The starting design is a 90-residue minibinder directed at a PilZ domain-containing protein from Uliginosibacterium.

Target sequence: MLDASDKEPDCSMLTQRERERRAALRRRIDWPLLVTRTTGELLACHAVDVSEEGLRLRSAHAFAPGSLLRLRLQIPGQGECILRSRVCYQVLESDSILTGVRFEQVPPQWGDWLRMAQRC

Starting binder sequence: QLPAAATLVFSKDGITLSFYPGNQPLILELPLKKKGSKKSAKEILREFRRQMKEFQEEAKEELEERFRDFFEDFDDEELERMIERFLERQ

The predicted pose of the binder on its target:
Amino acid sequence: MLDASDKEPDCSMLTQRERERRAALRRRIDWPLLVTRTTGELLACHAVDVSEEGLRLRSAHAFAPGSLLRLRLQIPGQGECILRSRVCYQVLESDSILTGVRFEQVPPQWGDWLRMAQRC
Amino acid sequence: QLPAAATLVFSKDGITLSFYPGNQPLILELPLKKKGSKKSAKEILREFRRQMKEFQEEAKEELEERFRDFFEDFDDEELERMIERFLERQ
Repeated sequence: MLDASDKEPDCSMLTQRERERRAALRRRIDWPLLVTRTTGELLACHAVDVSEEGLRLRSAHAFAPGSLLRLRLQIPGQGECILRSRVCYQVLESDSILTGVRFEQVPPQWGDWLRMAQRC
Repeated sequence: QLPAAATLVFSKDGITLSFYPGNQPLILELPLKKKGSKKSAKEILREFRRQMKEFQEEAKEELEERFRDFFEDFDDEELERMIERFLERQ
């Protein structure tokens, strides 16, 4: 029968809190990163911030919006992590390129590893 | 399967933001003329944010989420620093 209420709860307040928590979990970092293209070429970059859902990397190379990247991220204290991600946007400046990606596949403990690494 | 994506370009001619939501990209251009104009990075950022908001309000329902995700990834201090670097190299 009815479980606790006759209606689905209005989650508008919880959604706002959830967004604020996600923004608070984004951290500025400077971690080594290798990007693997489909050709097998490895490109050295740096991750400049990270969250549970994605990261931004800075490089001399452009990564086309919408493309799929395989990232090899060096996480302090945890070692190397492989992340499959998609390019959501890029920012082209005169001497560097900032690329924002969203993860499509992460290890099961990604959130825990991220939280532990940020404490170190 | 091609998700919507964005490109932000700081170039000699100004700041260009392109979104690729389908068969035609949506393009926002903010020209920056050196001569006769001495706008600060804060003034440029304010104008850029204003135009982005107008652009966002004209966007179709499907694009609203993409605009929000992109804009929430950039805080004003970071964008101001990007604009400052751009102005210093002009």

The binder's first strand lies alongside a target strand, with Ala6, Leu8 and Phe10 making backbone hydrogen bonds to the target's Cys88, Gln90 and Leu92. Its second and third helices and their connecting loop cover the target's Tyr89, Val91 and Leu98, with salt bridges around that patch. All structures here are computed, and the effect of each substitution is inferred from a prediction of the interface, not from measurement.

## Mutant 1: positions 1 and 8

Gln1 to Asn shortens a terminal residue that grazes the target's Arg86. Leu8 to Phe enlarges a strand residue that rests against target Val91. Predicted affinity falls sharply, and no reliable pose emerges. Leu8 is far more involved in the interface, so crowding by the ring is plausible, though the substitutions are not separated.

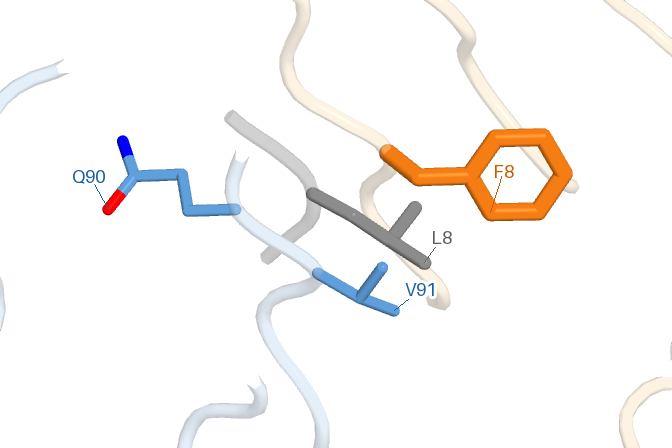
Leu8 to Phe near target Gln90 and Val91, with the old side chain gray, the new one orange and target residues blue. These views use one predicted model apiece and draw its polar contacts as dashes; the discussion ignores those that don't recur across predictions.

## Mutant 2: positions 7 and 70

Thr7 to Ser removes a methyl group beside the target's Gln90, and Phe70 to Lys replaces a ring lying against target Tyr89. The result is a large fall in predicted affinity, with no dependable placement. Serine favors strands less than threonine, and lysine brings charge to an aromatic contact; either could be responsible.

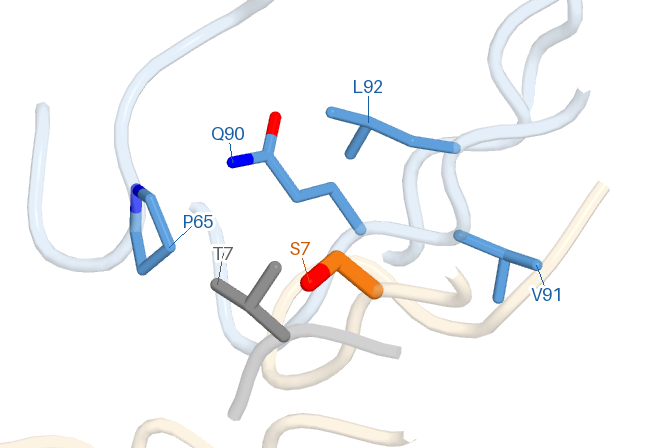
Thr7 to Ser, overlaid on the earlier pose, with target Pro65, Gln90, Val91 and Leu92.

## Mutant 3: positions 78 and 89

Glu78 to Ile changes the salt-bridge partner of the target's Arg56. Arg89 to Tyr changes a binder residue that hydrogen bonds to target Ser94 and pairs with Asp95. Predicted affinity falls steeply, leaving the pose uncertain. Neither replacement can form a salt bridge, which may loosen the third helix.

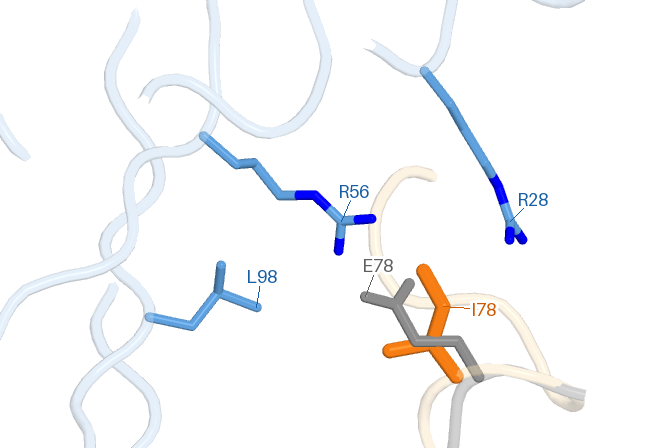
Glu78 to Ile, overlaid on the earlier pose, with target Arg28, Arg56 and Leu98.

## Mutant 4: position 74

Phe74 to Tyr adds a hydroxyl to the ring nestled among the target's Tyr89, Val91 and Leu98. This alone makes predicted affinity fall a long way, and the binder has no convincing pose. The largely nonpolar site probably lacks room or a hydrogen-bond partner for the hydroxyl.

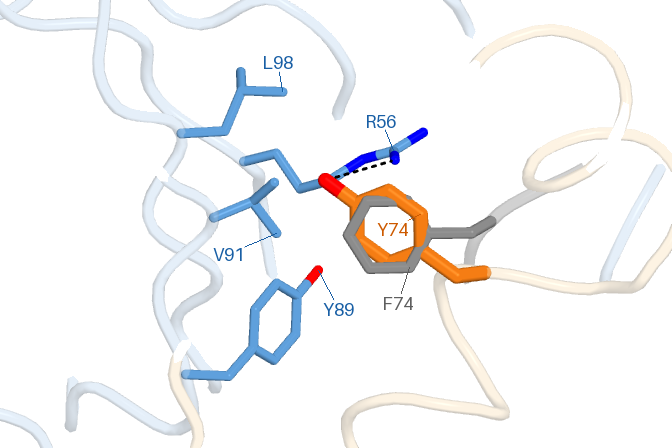
Phe74 to Tyr among target Arg56, Tyr89, Val91 and Leu98.

## Mutant 5: positions 70 and 89

Phe70 to Pro removes the ring beside the target's Tyr89, while Arg89 to Glu reverses the binder's charge near target Ser94 and Asp95. Predicted affinity falls.

The pose shifts, and Pro70 only brushes the target. Glu89 keeps the Ser94 hydrogen bond but not the salt bridge. Binder Phe71 now meets Tyr89, while binder Asp69 and Asp73 lose polar contacts. Proline may distort the second helix, although the charge reversal could also contribute.

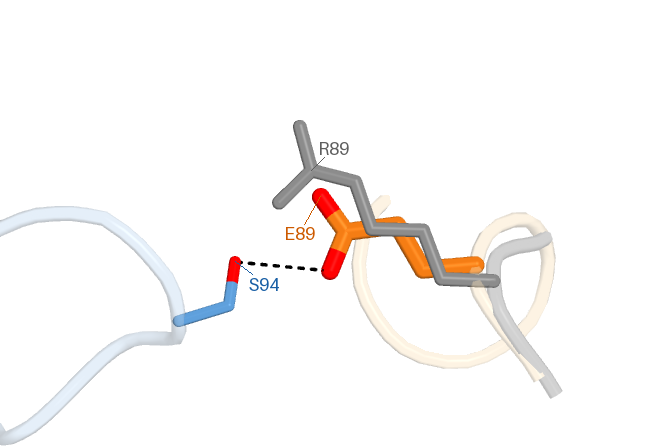
Arg89 to Glu beside target Ser94, with the old binder overlaid on the new pose.

## Mutant 6: positions 7 and 10

Thr7 to Val makes the neighbor of target Gln90 nonpolar. Phe10 to Ala trims a residue that contacts target Val91 and shares a backbone bond with Leu92. Predicted affinity falls heavily, and no trustworthy complex appears. Valine preserves threonine's shape, so the missing ring is the likelier cause, though it is not tested alone.

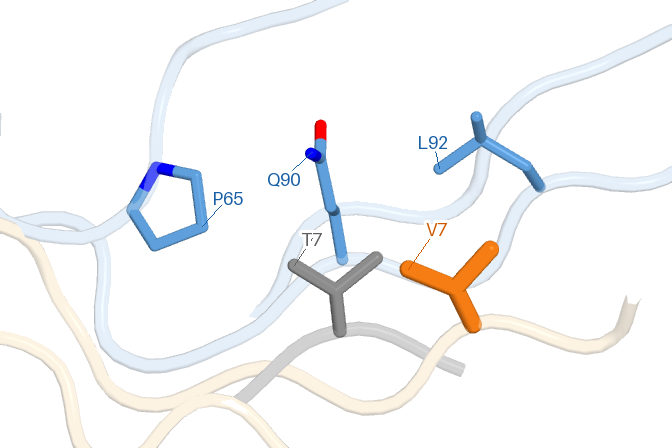
Thr7 to Val, overlaid on the earlier pose, with target Pro65, Gln90 and Leu92.

## Mutant 7: positions 8 and 9

Leu8 to Glu puts a charge where leucine meets the target's Val91, and Val9 to Pro alters the residue touching target Leu92. There is a steep fall in predicted affinity, without a settled pose. Burying an acid is costly, and proline lacks the backbone NH used in sheets, so both could undermine the strand.

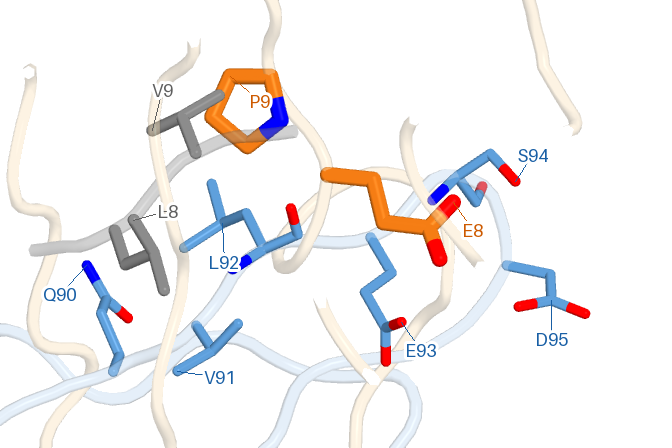
Leu8 to Glu and Val9 to Pro, overlaid on the earlier pose, along target Gln90 through Asp95.

## Mutant 8: positions 6 and 85

Ala6 to Val enlarges a residue whose backbone bonds to the target's Cys88 and Gln90. Arg85 to Asp reverses a charge paired with target Glu93 and close to Arg58. Predicted affinity falls for this pair. Val6 retains only the Gln90 bond, and Asp85 makes no lasting contact. Either the weaker strand pairing or the lost salt bridge could explain it.

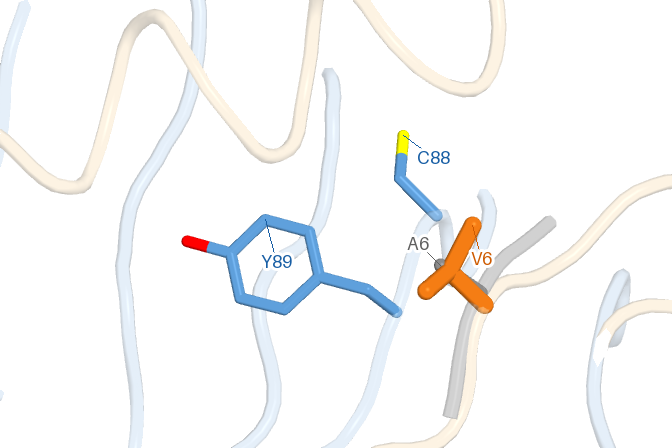
Ala6 to Val beside target Cys88 and Tyr89.

## Mutant 9: positions 69 and 73

Asp69 to Glu lengthens the acid paired with the target's Arg102. Asp73 to Pro replaces a residue hydrogen bonded to target Arg56 and Tyr89. Here predicted affinity falls.

Glu69 preserves its salt bridge, whereas Pro73 touches Tyr89 without either hydrogen bond. Binder Phe74 also loses target Leu98, and binder Met82 loses Val91. That pattern points toward the proline disturbing the end of the helix.

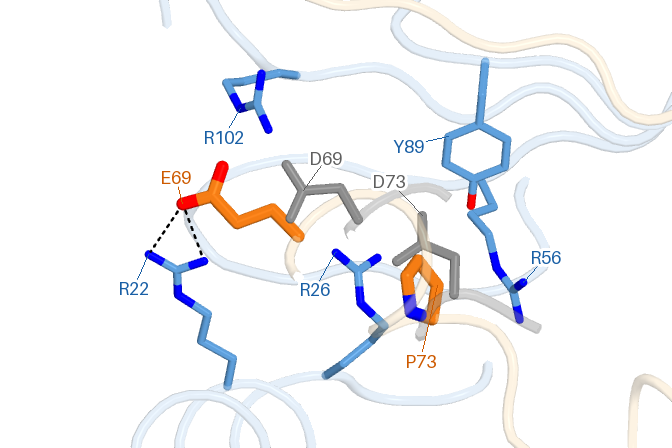
Asp73 to Pro and Asp69 to Glu, with target Arg22, Arg26, Arg56, Tyr89 and Arg102.

## Mutant 10: position 70

Phe70 to Tyr adds a hydroxyl to the ring against the target's Tyr89. The substitution brings a fall in predicted affinity. Tyr70 hardly reaches Tyr89, and binder Phe74 loses contact with target Leu98. As with lysine and proline here, the likely problem is failing to reproduce phenylalanine's nonpolar fit.

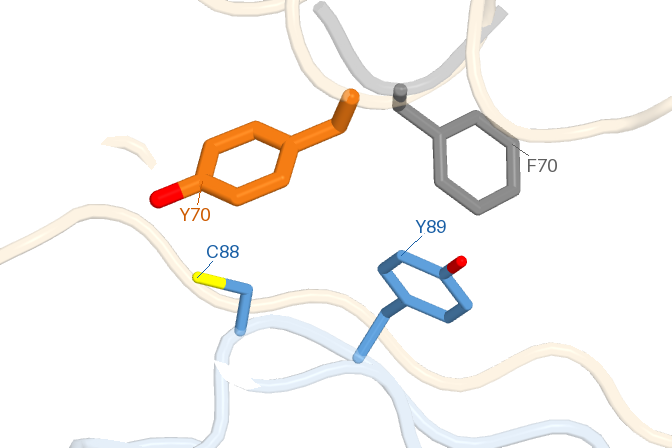
Phe70 to Tyr near target Cys88 and Tyr89, with the old binder overlaid on the new pose.

## Mutant 11: position 6

Ala6 to Ile places a larger side chain on the backbone that pairs with the target's Cys88 and Gln90. Predicted affinity rises, and this mutant replaces the starting design as the current lead.

Ile6 keeps both bonds and reaches target Tyr89. Binder Phe10 and Arg66 gain contacts with target Glu93 and Cys88 respectively, while binder Thr7 leaves Gln90. Isoleucine suits strands and probably fills space beside Tyr89 that alanine and the shorter valine do not.

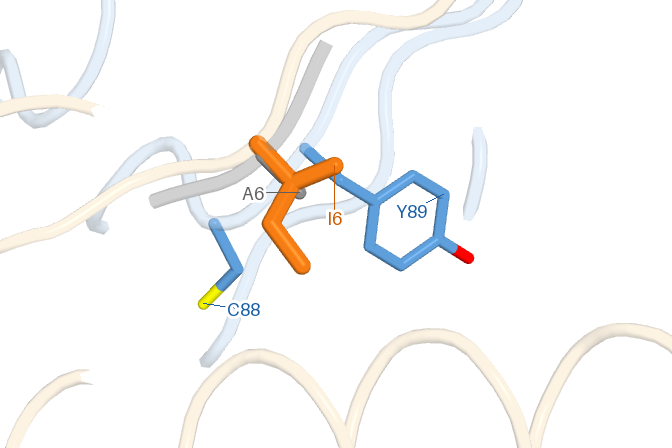
Ala6 to Ile beside target Cys88 and Tyr89.

## Mutant 12: positions 5 and 53

Ala5 to Ser adds a hydroxyl beside the target's Pro65 and Cys88. Lys53 to Glu changes a first-helix residue with no persistent target contact. Predicted affinity rises over the current lead, and both substitutions are kept.

Ser5 holds alanine's contacts and hydrogen bonds to the backbone of target Gly66. Binder Asp69 adds a backbone hydrogen bond with target Arg102, while Glu53 stays off the interface. The serine bond is the most direct explanation, but the charge change may contribute.

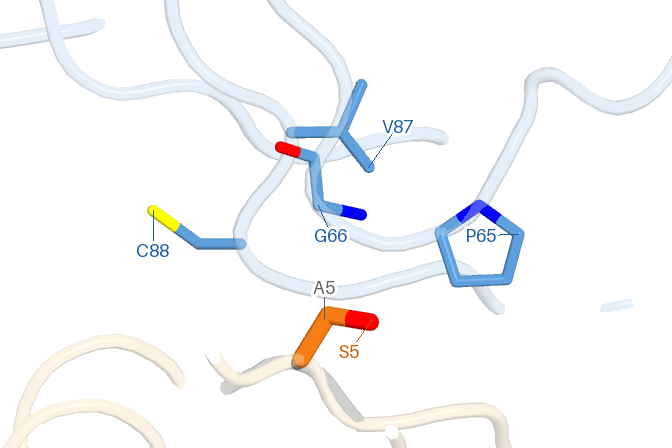
Ala5 to Ser with target Pro65, Gly66, Val87 and Cys88.

## Mutant 13: position 82

Met82 to Ala shortens a third-helix side chain that leans on the target's Val91. Predicted affinity is essentially unchanged, and the current lead keeps methionine.

Ala82 just skims target Glu93, and binder Phe70 picks up Val91, perhaps compensating. Binder Arg66 loses target Cys88, and binder Asp69 loses some contact with Arg102. The methionine appears dispensable.

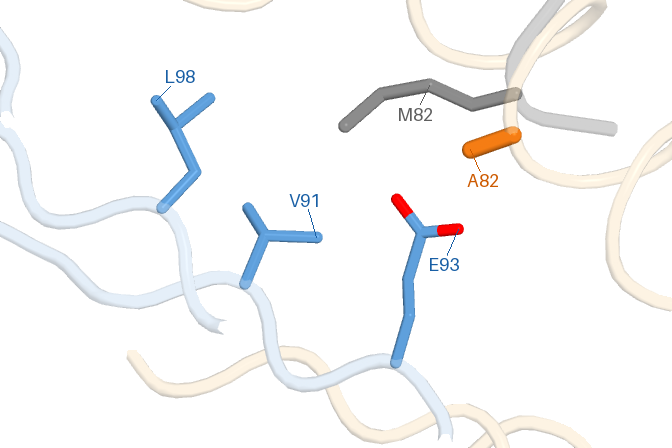
Met82 to Ala near target Val91, Glu93 and Leu98.

## Mutant 14: positions 9 and 34

Val9 to Ile extends the side chain against the target's Leu92, and Lys34 to Glu reverses a loop charge with no regular target contact. With this pair predicted affinity rises, and both enter the current lead.

Ile9 still meets Leu92, and Glu34 makes no stable contact, so the contacts do not explain the gain. Fuller nonpolar coverage or a more negative binder facing this arginine-rich surface might help.

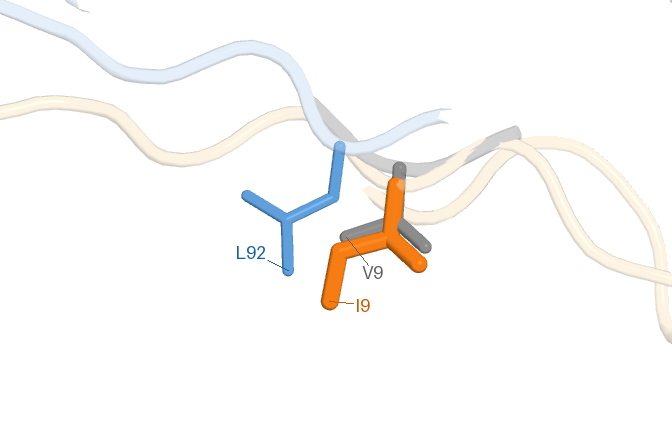
Val9 to Ile against target Leu92.

## Mutant 15: positions 5 and 6

Ser5 to Trp puts a bulky ring where serine fits against the target's Pro65, Gly66 and Cys88. Ile6 to Glu charges the residue lying against target Tyr89. Predicted affinity falls far below the current lead, and the pose is unresolved. Tryptophan may not fit, and glutamate gives up isoleucine's nonpolar surface.

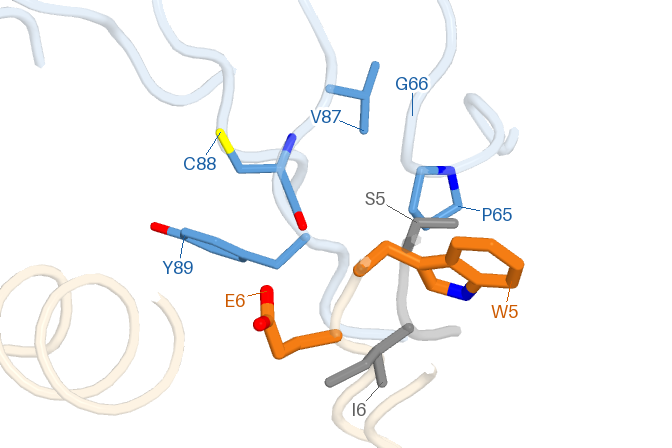
Ser5 to Trp and Ile6 to Glu, with target Pro65, Gly66, Val87, Cys88 and Tyr89.

## Mutant 16: position 6

Ile6 to Asp introduces a short acid at the residue that pairs with the target's Cys88 and Gln90 and touches Tyr89. The fall in predicted affinity is large, with no credible pose. Aspartate is a poor strand former and, like glutamate, probably suits this nonpolar contact badly.

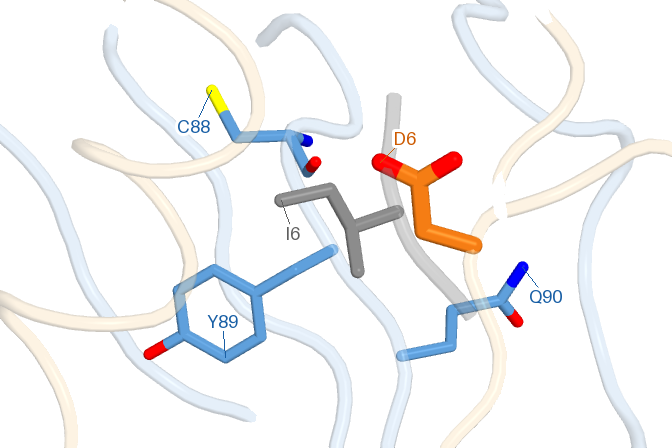
Ile6 to Asp, overlaid on the earlier pose, with target Cys88, Tyr89 and Gln90.

## The best design and what the target favors

The best design is mutant 14, carrying Ala5 to Ser, Ala6 to Ile, Val9 to Ile, Lys34 to Glu and Lys53 to Glu. Its predicted affinity is far above the starting design's, and its interface is modelled with confidence.

Final binder sequence: QLPASITLIFSKDGITLSFYPGNQPLILELPLKEKGSKKSAKEILREFRRQMEEFQEEAKEELEERFRDFFEDFDDEELERMIERFLERQ

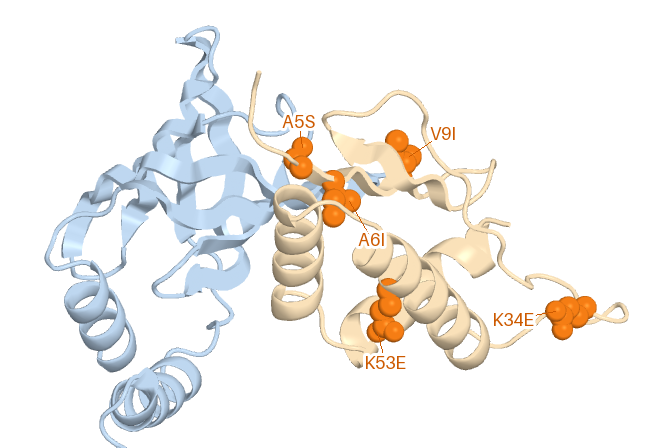
The whole final complex, with the target pale blue, the binder pale orange and side chains that differ from the start as orange spheres.

The predictions favor a binder strand that pairs with the target from Cys88 to Leu92. Binder position 6 has the clearest preference: isoleucine against target Tyr89, and no acid. The best design also has a small hydrogen-bond donor at 5, a branched nonpolar residue at 9, and the original Leu8 and Phe10, although these choices were only tested in combination.

Over the target's Tyr89, Val91 and Leu98, the predictions favor phenylalanine at binder positions 70 and 74, where even tyrosine lowers predicted affinity. Position 82 tolerates alanine.

Around that patch, complementary charges appear worth keeping. Binder Asp69, Glu72 and Asp73 meet target Arg102, with Asp73 also reaching Arg26. Binder Glu78 pairs with target Arg56, and binder Arg85 with target Glu93. Mutants with proline in the pairing strand or second helix, or with larger aromatic residues at 5 or 8, all fare worse, though each carries another substitution too.